Target: a transcriptional repressor from a Parvularculaceae bacterium, possibly a single domain of it: MSSESKRVLEAAGVQPTRIRLALAEYLFDGVNKHVTVQQAFDILRGKRLQPSLASLYNTLNEFCRAGLIRKVSLDGGAAWFDTNMAPHYHLYHEDEGRLEDIDTDALKITGRPQLPKGATVRTIDVIIRVASR

Starting nanobody, numbered sequentially along the chain: QVQLVESGGGLVQPGGSLRLSCAASGFTLSKYGLYWVRQAPGKGPEWLSHMGPSSDDTKYTDSVKGRFTISRDNAKNTLYLQMNSLKPDDTAVYYCVALRANPPPLLYWGQGTQVTVSS

The predicted pose of the binder on its target:
Amino acid sequence: MSSESKRVLEAAGVQPTRIRLALAEYLFDGVNKHVTVQQAFDILRGKRLQPSLASLYNTLNEFCRAGLIRKVSLDGGAAWFDTNMAPHYHLYHEDEGRLEDIDTDALKITGRPQLPKGATVRTIDVIIRVASR
Amino acid sequence: QVQLVESGGGLVQPGGSLRLSCAASGFTLSKYGLYWVRQAPGKGPEWLSHMGPSSDDTKYTDSVKGRFTISRDNAKNTLYLQMNSLKPDDTAVYYCVALRANPPPLLYWGQGTQVTVSS
């Protein structure tokens, strides 16, 4: 078992169980990735671990609540989980069903919407949907 | 050399306020998940609050929600915990933690600062 994955989970206040350690070893392997619950299930099955999809979804949400990963909201599809916690936007390749990170400075956003009294901008999220032709 | 140094602890009466600071050197806080953790005498650690690299990712445990506020100043490379309405049960050593799980996994803990709430 990776002692680094155990240290990561413990630092975020997540008790390291066998399933959580295996998932953390995959997610935090040094390469940022996007994953659905089904993809995480398939990875764990390759390691001879088969938690239920519901249990795995709950584990991924626990990682979100602990600040280790974040959710990416897309319409009409499975939930995506993203290991890249830095500010960024996404390109969604509709033909492939694939998310790609893009830097926030790849886009220039101008204008200032009028905000409700006392509100401040918390985040700006951008998803650019592309299809090949 | 990389380190986190907490400050701002001390003795305060119940109902009082303190602001803890956590200054980072040798690395840039804005790239890390940032946590406040406390440990009271004879008890296990308690994760109080965290924020992600962007300020939109702020969470609090129920025992401090509404009383404590996590914030950071990227220009000063410093994390803060504003603690209001302090109670004797808040007496603990307070630690800051910086974590970047991916990539590469990097983890730093501060040495802690004592907060004592008593009359």
């Amino acid at each position: 078992m990776s002692s680094e994955s155990k240290r990561v989970l413990e630092a975020a206040g997540v008790q390291p169980t066998r399933i959580r350690l295996a998932l953390a070893e995959y997610l935090f392997d040094g390469v940022n990735k996007h994953v659905t619950v089904q993809q995480a299930f398939d990875i764990l099955r390759g390691k001879r671990l088969q938690p239920s999809l519901a249990s795995l979804y709950n584990t991924l949400n626990e990682f979100c609540r602990a600040g280790l990963i974040r959710k990416v909201s897309l319409d009409g599809g499975a939930a995506w989980f993203d290991t890249n916690m830095a500010p960024h936007y996404h390109l969604y390749h509709e033909d492939e069903g694939r998310l790609e990170d893009i830097d926030t400075d790849a886009l220039k956003i101008t204008g200032r919407p009028q905000l409700p009294k006392g509100a401040t901008v918390r985040t700006i999220d951008v998803i650019i949907r592309v299809a090949s032709r | 050399q990389v380190q986190l140094v907490e400050s701002g602890g001390g003795l305060v009466q119940p109902g009082g306020s303190l602001r803890l600071s956590c200054a980072a050197s040798g690395f840039t806080l804005s790239k890390y998940g940032l946590y406040w953790v406390r440990q009271a005498p004879g008890k296990g650690p308690e994760w109080l609050s965290h924020m992600g690299p962007s300020s939109d990712d702020t969470k609090y445990t129920d025992s401090v929600k509404g009383r404590f506020t996590i914030s950071r100043d990227n220009a000063k490379n410093t994390l803060y915990l504003q603690m209001n309405s302090l109670k004797p049960d808040d007496t603990a050593v307070y630690y800051c933690v910086a974590l970047r799980a991916n990539p590469p996994p990097l983890l730093y803990w501060g040495q802690g600062t004592q907060v004592t709430v008593s009359s």

Every structure here is computed, and outcomes reflect predicted interface quality rather than measured affinity.

## Mutant 1

Q: What does A101V do in the nanobody's CDR3?

A: Its rank is about the same, so the starting design remains the baseline. Valine keeps alanine's contact with target F28 and reaches target V8, but binder N102 loses contact with F28. The gain and loss may cancel.

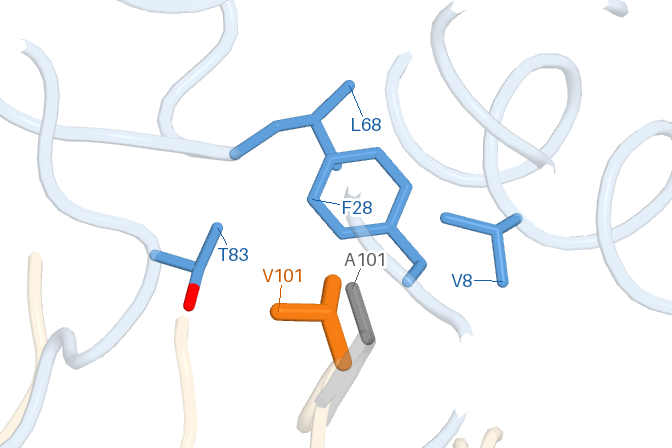
A101V beside target V8, F28, L68 and T83, with the old side chain gray, the new one orange and target residues blue. In every panel, a dashed line is a polar contact in that particular model; only those that persist from model to model count as bonds in the text.

## Mutant 2

Q: How do H50L in CDR2 and L99M in CDR3 fare together?

A: They are far inferior by the score and are dropped. H50 donated or accepted hydrogen bonds at the backbone of target R65 and G67, while L99 grazed target V8, A11, A12 and L68. The mutant cannot be placed reliably. Leucine's side chain cannot hydrogen-bond, a plausible cause, though neither mutation is isolated.

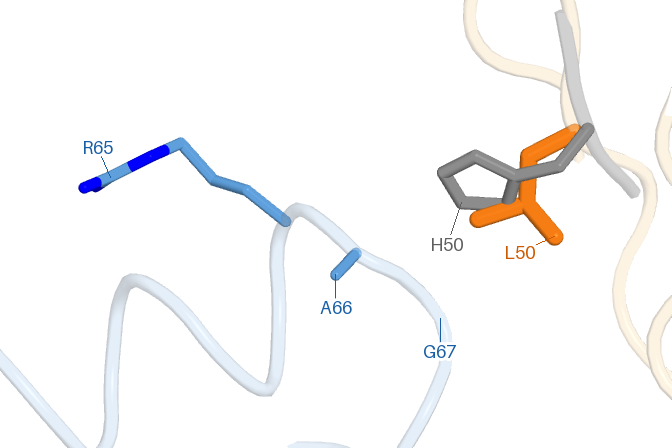
H50L laid onto the baseline pose, with target R65, A66 and G67.

## Mutant 3

Q: What follows from P105I and L107I, both in CDR3?

A: The predicted effect is strongly positive, and this becomes the baseline. I105 retains proline's contact with target V8. L107 lay against target A11, whereas I107 also reaches R7 and V8. Broader nonpolar contact along this target helix may explain the pair's gain.

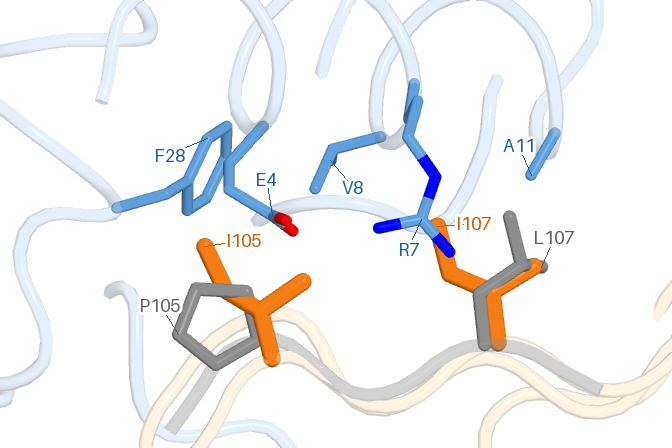
L107I and P105I with target E4, R7, V8, A11 and F28.

## Mutant 4

Q: What happens with Y35F in CDR1 and N102V in CDR3?

A: The mutant ranks far lower and is discarded. F35 still meets target A12 but lacks the hydroxyl that bonded to the target's A66 backbone. N102 hydrogen-bonded to target T83 and the L27 and G30 backbone, while valine only brushes N32. Losing polar anchors at both sites probably hurts.

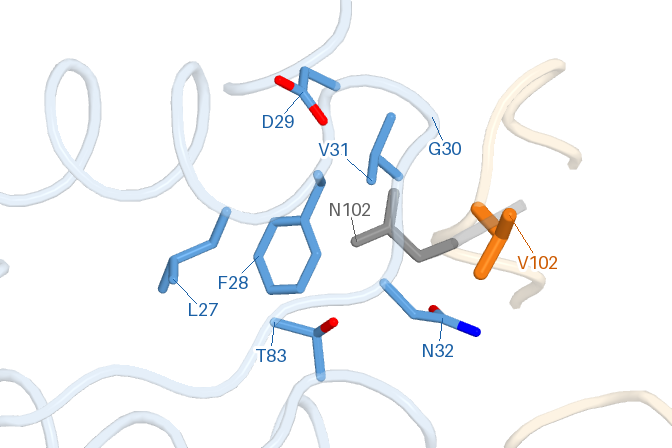
N102V beside target L27 through N32 and T83.

## Mutant 5

Q: How do the CDR2 mutations D56N and K59R compare with the baseline?

A: The predicted effect is neutral, and neither is kept. N56 stays against target R122 and trades aspartate's hydrogen bond to T123 for one to the V121 backbone. R59 rests on target R65, which lysine only skimmed. Binder N102, however, loses its bonds to target L27 and T83.

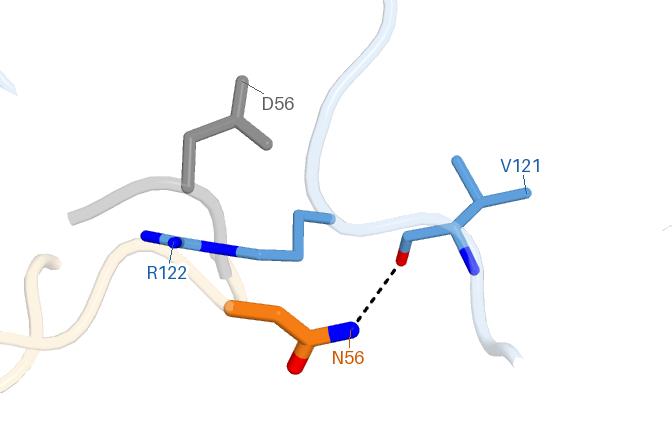
D56N with target V121 and R122, the old binder laid onto the new pose.

## Mutant 6

Q: What does K59G do by itself in CDR2?

A: It is superior by the score and becomes the baseline. Lysine's faint contact with target R65 disappears, and glycine makes no lasting contact. Nearby, binder S54 gains hydrogen bonds to target R70 and the M85 backbone, and binder D56 forms a salt bridge with R70, although CDR3 gives up some contacts. Removing a long, positive side chain may let CDR2 settle against this arginine-rich surface.

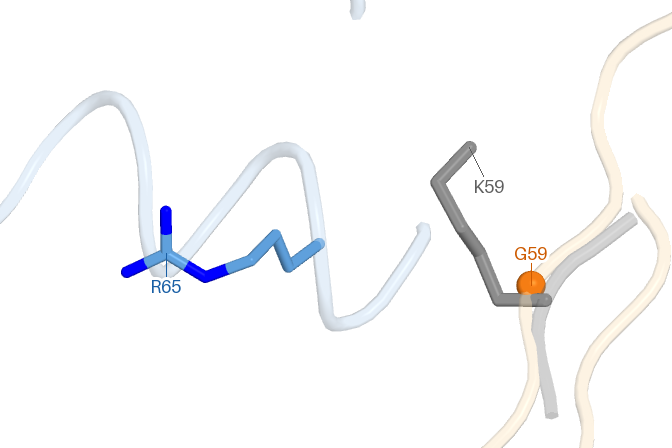
K59G beside target R65.

## Mutant 7

Q: What is the result of Y35E in CDR1 with L99I in CDR3?

A: The predicted effect is strongly negative, so the baseline stands. Y35 touched target A12 and bonded to the A66 backbone, and L99 lay against target A11. No dependable binding geometry emerges for the mutant. A charge may suit this nonpolar patch poorly, though isoleucine's different branching could also contribute.

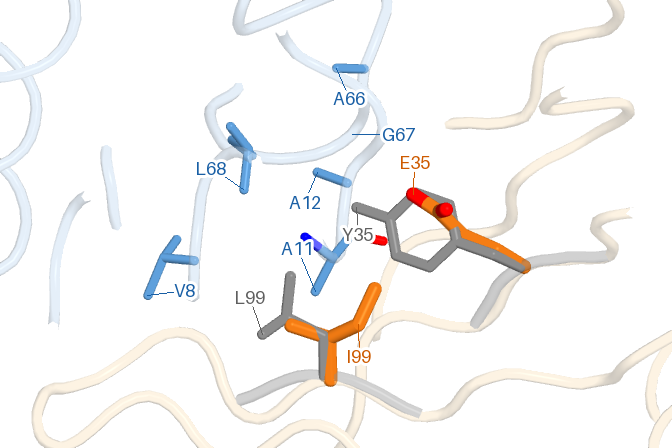
Y35E and L99I laid onto the baseline pose, with target V8, A11, A12 and A66 through L68.

## Mutant 8

Q: How does Y35F in CDR1 fare alongside N102H in CDR3?

A: The pair ranks lower and is not kept. F35 again lacks the bond to target A66. H102 preserves asparagine's contacts with target F28, G30 and N32 but misses the D29 backbone. In CDR2, binder S54 and S55 lose hydrogen bonds while D56 gains some. The missing tyrosine hydroxyl, common to both Y35F mutants, is a likely contributor.

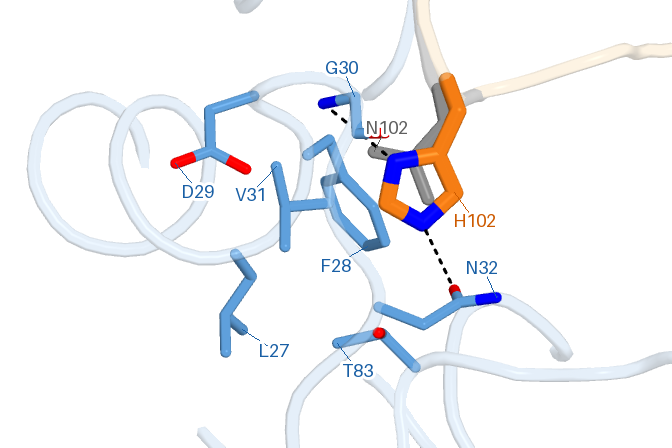
N102H with target L27 through N32 and T83.

## Mutant 9

Q: What comes of P53L in CDR2 and A101G in CDR3?

A: This mutant is far inferior by the score and is set aside. P53 sat against target M85, and A101 against target V8 and F28, but the new complex has no trustworthy arrangement. Both mutations could loosen their loops, and glycine also removes a contacting methyl group.

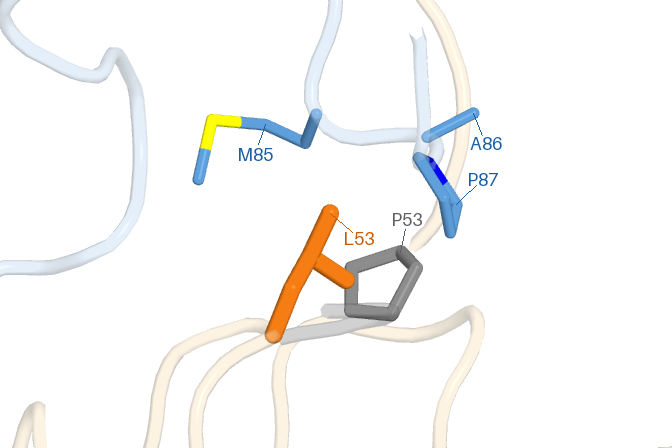
P53L near target M85, A86 and P87.

## Mutant 10

Q: What do L99M and N102H do together in CDR3?

A: The ranking is essentially unchanged, as is the baseline. Methionine extends leucine's contact with target A11 to V8 and A12, while binder A101 loses target F28. H102 again holds target G30 and N32 without bonding to D29. Both mutations seem tolerable, which points toward H50L in mutant 2 and Y35F in mutant 8 as the costly changes.

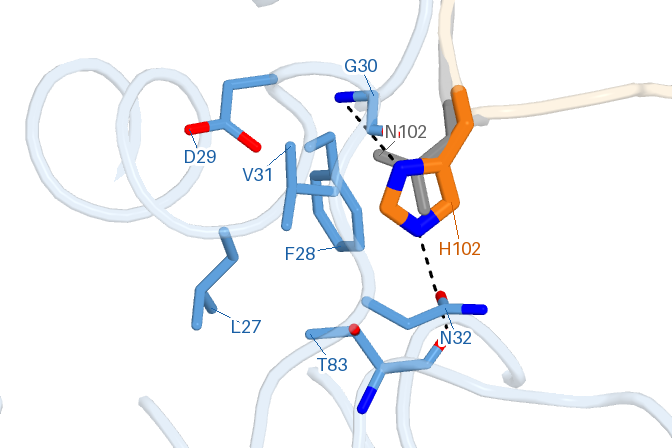
N102H beside target L27 through N32 and T83.

## Mutant 11

Q: How does P53E in CDR2 combine with A101I in CDR3?

A: The combination ranks far lower and is dropped. E53 keeps proline's contact with target M85 and adds A86, while I101 meets target V8 and F28 as alanine did. Binder S54 and S55 lose their hydrogen bonds to target R70, M85 and R122. Proline may have held CDR2 in shape, though extra bulk at 101 could matter too.

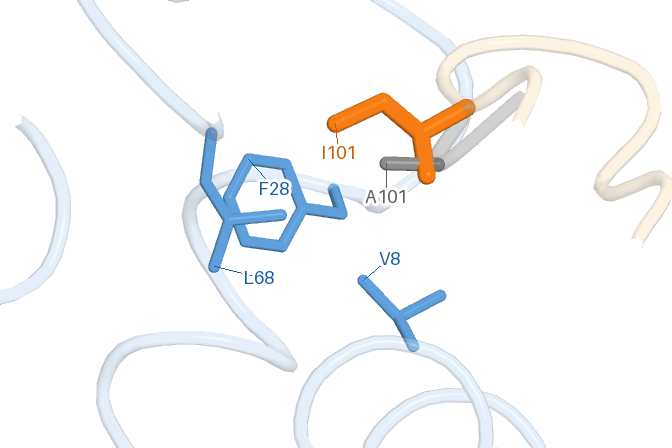
A101I with target V8, F28 and L68.

## Mutant 12

Q: What is the effect of D57E in CDR2 with A101G in CDR3?

A: The predicted effect is sharply negative, and neither is retained. D57 only grazed target R70 and M85, whereas A101 nestled against target V8 and F28. The mutant's placement is uncertain. Both A101G mutants share this fate, which casts suspicion on glycine without clearing glutamate.

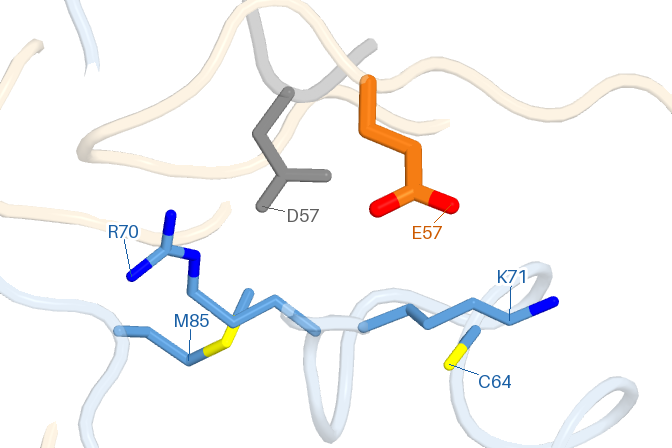
D57E near target C64, R70, K71 and M85.

## Mutant 13

Q: Where do Y35E in CDR1 and I107V in CDR3 leave the design?

A: It ranks far lower, and the baseline stays. Glutamate replaces the tyrosine that joined target A12 and A66, and valine shortens the side chain lying on target R7 and A11. The model finds no convincing fit. Y35E, shared with mutant 7, is the likelier cause.

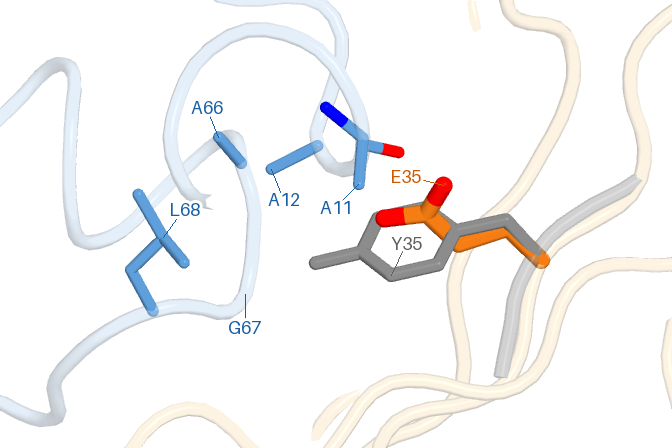
Y35E laid onto the baseline pose, with target A11, A12 and A66 through L68.

## Mutant 14

Q: What does L99R do alone in CDR3?

A: It is far inferior by the score and is discarded. Leucine rested against target A11, and with arginine the nanobody cannot be reliably positioned. Since methionine appeared acceptable here, the trouble is probably a large, charged group in nonpolar surroundings.

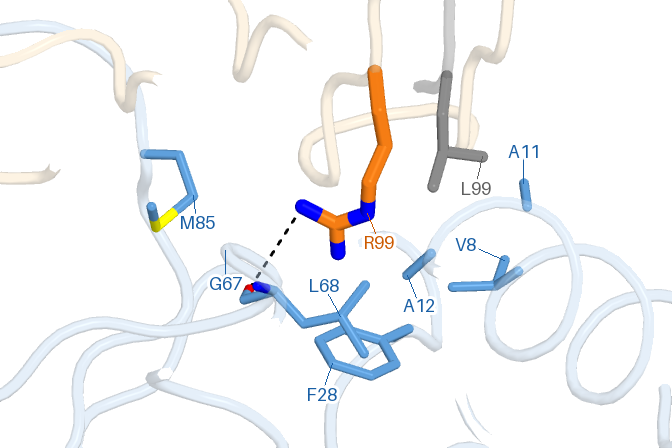
L99R among target V8, A11, A12, F28, G67, L68 and M85.

## Mutant 15

Q: How do N102Q and I105V fare in CDR3?

A: The mutant ranks higher and becomes the baseline. Q102 keeps asparagine's hydrogen bonds to target N32 and the D29 and G30 backbone, and adds one to the L27 backbone. V105 touches target E4 and V8 as isoleucine did, and binder D57 settles against target R70. Glutamine's longer reach may help, but its share is not isolated.

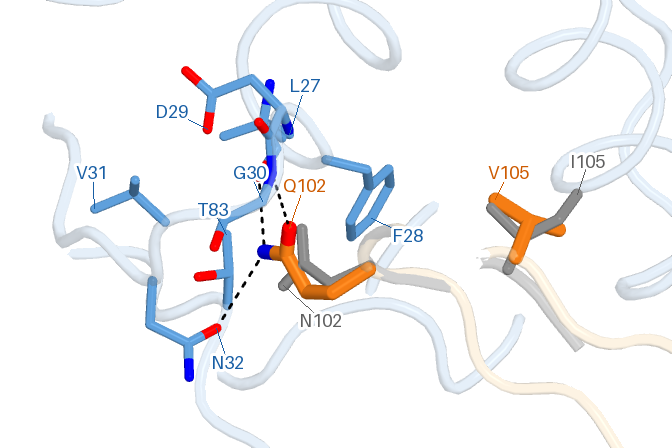
N102Q and I105V, with target L27 through N32 and T83.

## Mutant 16

Q: What follows from P103F and V105P in CDR3?

A: The pair is level with the baseline by the score and is not adopted. P103 lay along target F28, D29 and G30, whereas F103 touches D29 and forms a backbone-to-backbone hydrogen bond with F28. P105 keeps valine's contacts with target E4 and V8. Both positions appear fairly permissive.

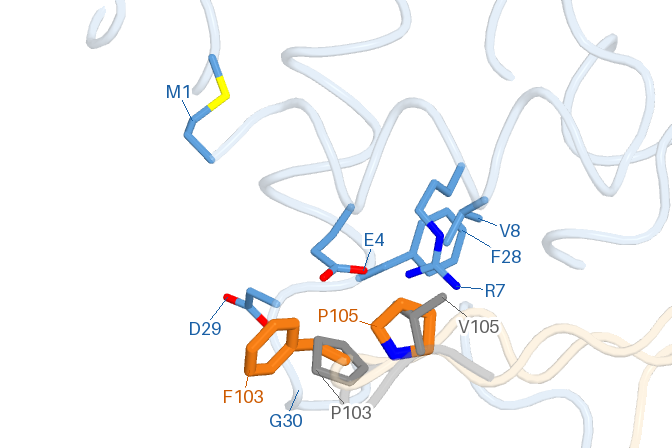
P103F and V105P with target M1, E4, R7, V8 and F28 through G30.

## Mutant 17

Q: What happens with D56N in CDR2 and A101L in CDR3?

A: The predicted effect is strongly negative, so the baseline holds. N56 still touches target R122 but loses aspartate's other contacts, including the salt bridge to R70, which binder D57 takes over. L101 adds target L68 to V8 and F28, while binder Q102 loses its bond to target L27. Leucine may crowd the site, and D56's charge may matter more than in mutant 5, which preceded that salt bridge.

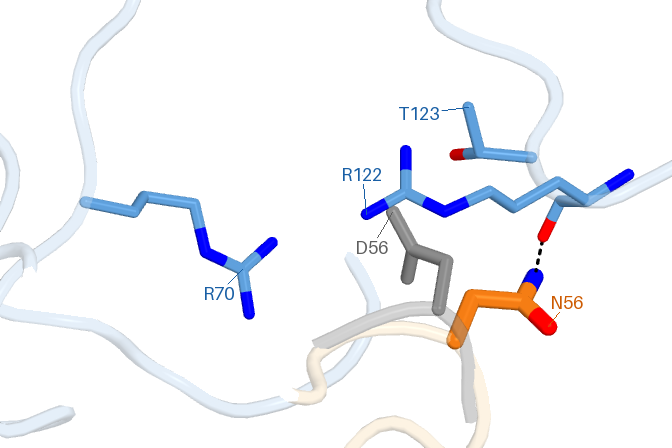
D56N with target R70, R122 and T123.

## The resulting design

The best design is mutant 15, which carries K59G, N102Q, P105V and L107I. It ranks far higher than the start and has a confidently predicted interface.

Final sequence: QVQLVESGGGLVQPGGSLRLSCAASGFTLSKYGLYWVRQAPGKGPEWLSHMGPSSDDTGYTDSVKGRFTISRDNAKNTLYLQMNSLKPDDTAVYYCVALRAQPPVLIYWGQGTQVTVSS

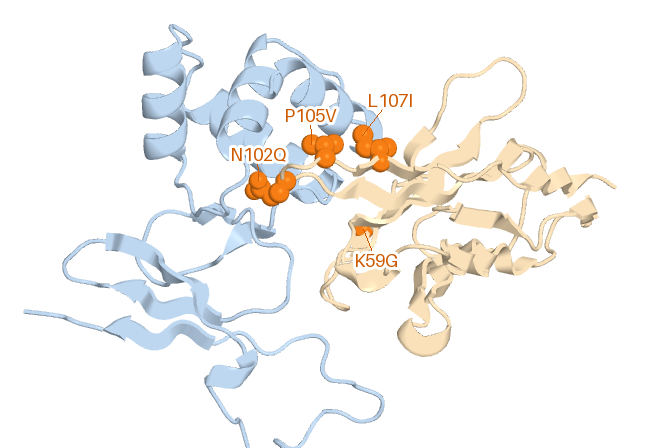
The final complex, with the target pale blue, the binder pale orange and side chains that differ from the start as orange spheres.

## What this target wants

The predictions favor nonpolar side chains along the target helix bearing V8 and A11: leucine or perhaps methionine at binder 99, alanine or valine at 101, valine at 105 with some latitude, and isoleucine at 107. Framework W47, never mutated, also covers target A11 through G13.

Around this patch, they favor hydrogen bonds to the target backbone, from binder Y35 to A66, H50 to R65, and Q102 to the L27–G30 stretch. In CDR2, they favor P53 against target M85, S54 and D56 engaging target R70, and glycine at 59.

They disfavor arginine at binder 99. On the weaker evidence of paired mutations, they also disfavor replacing Y35, H50 or P53, valine at 102, and glycine, leucine or isoleucine at 101.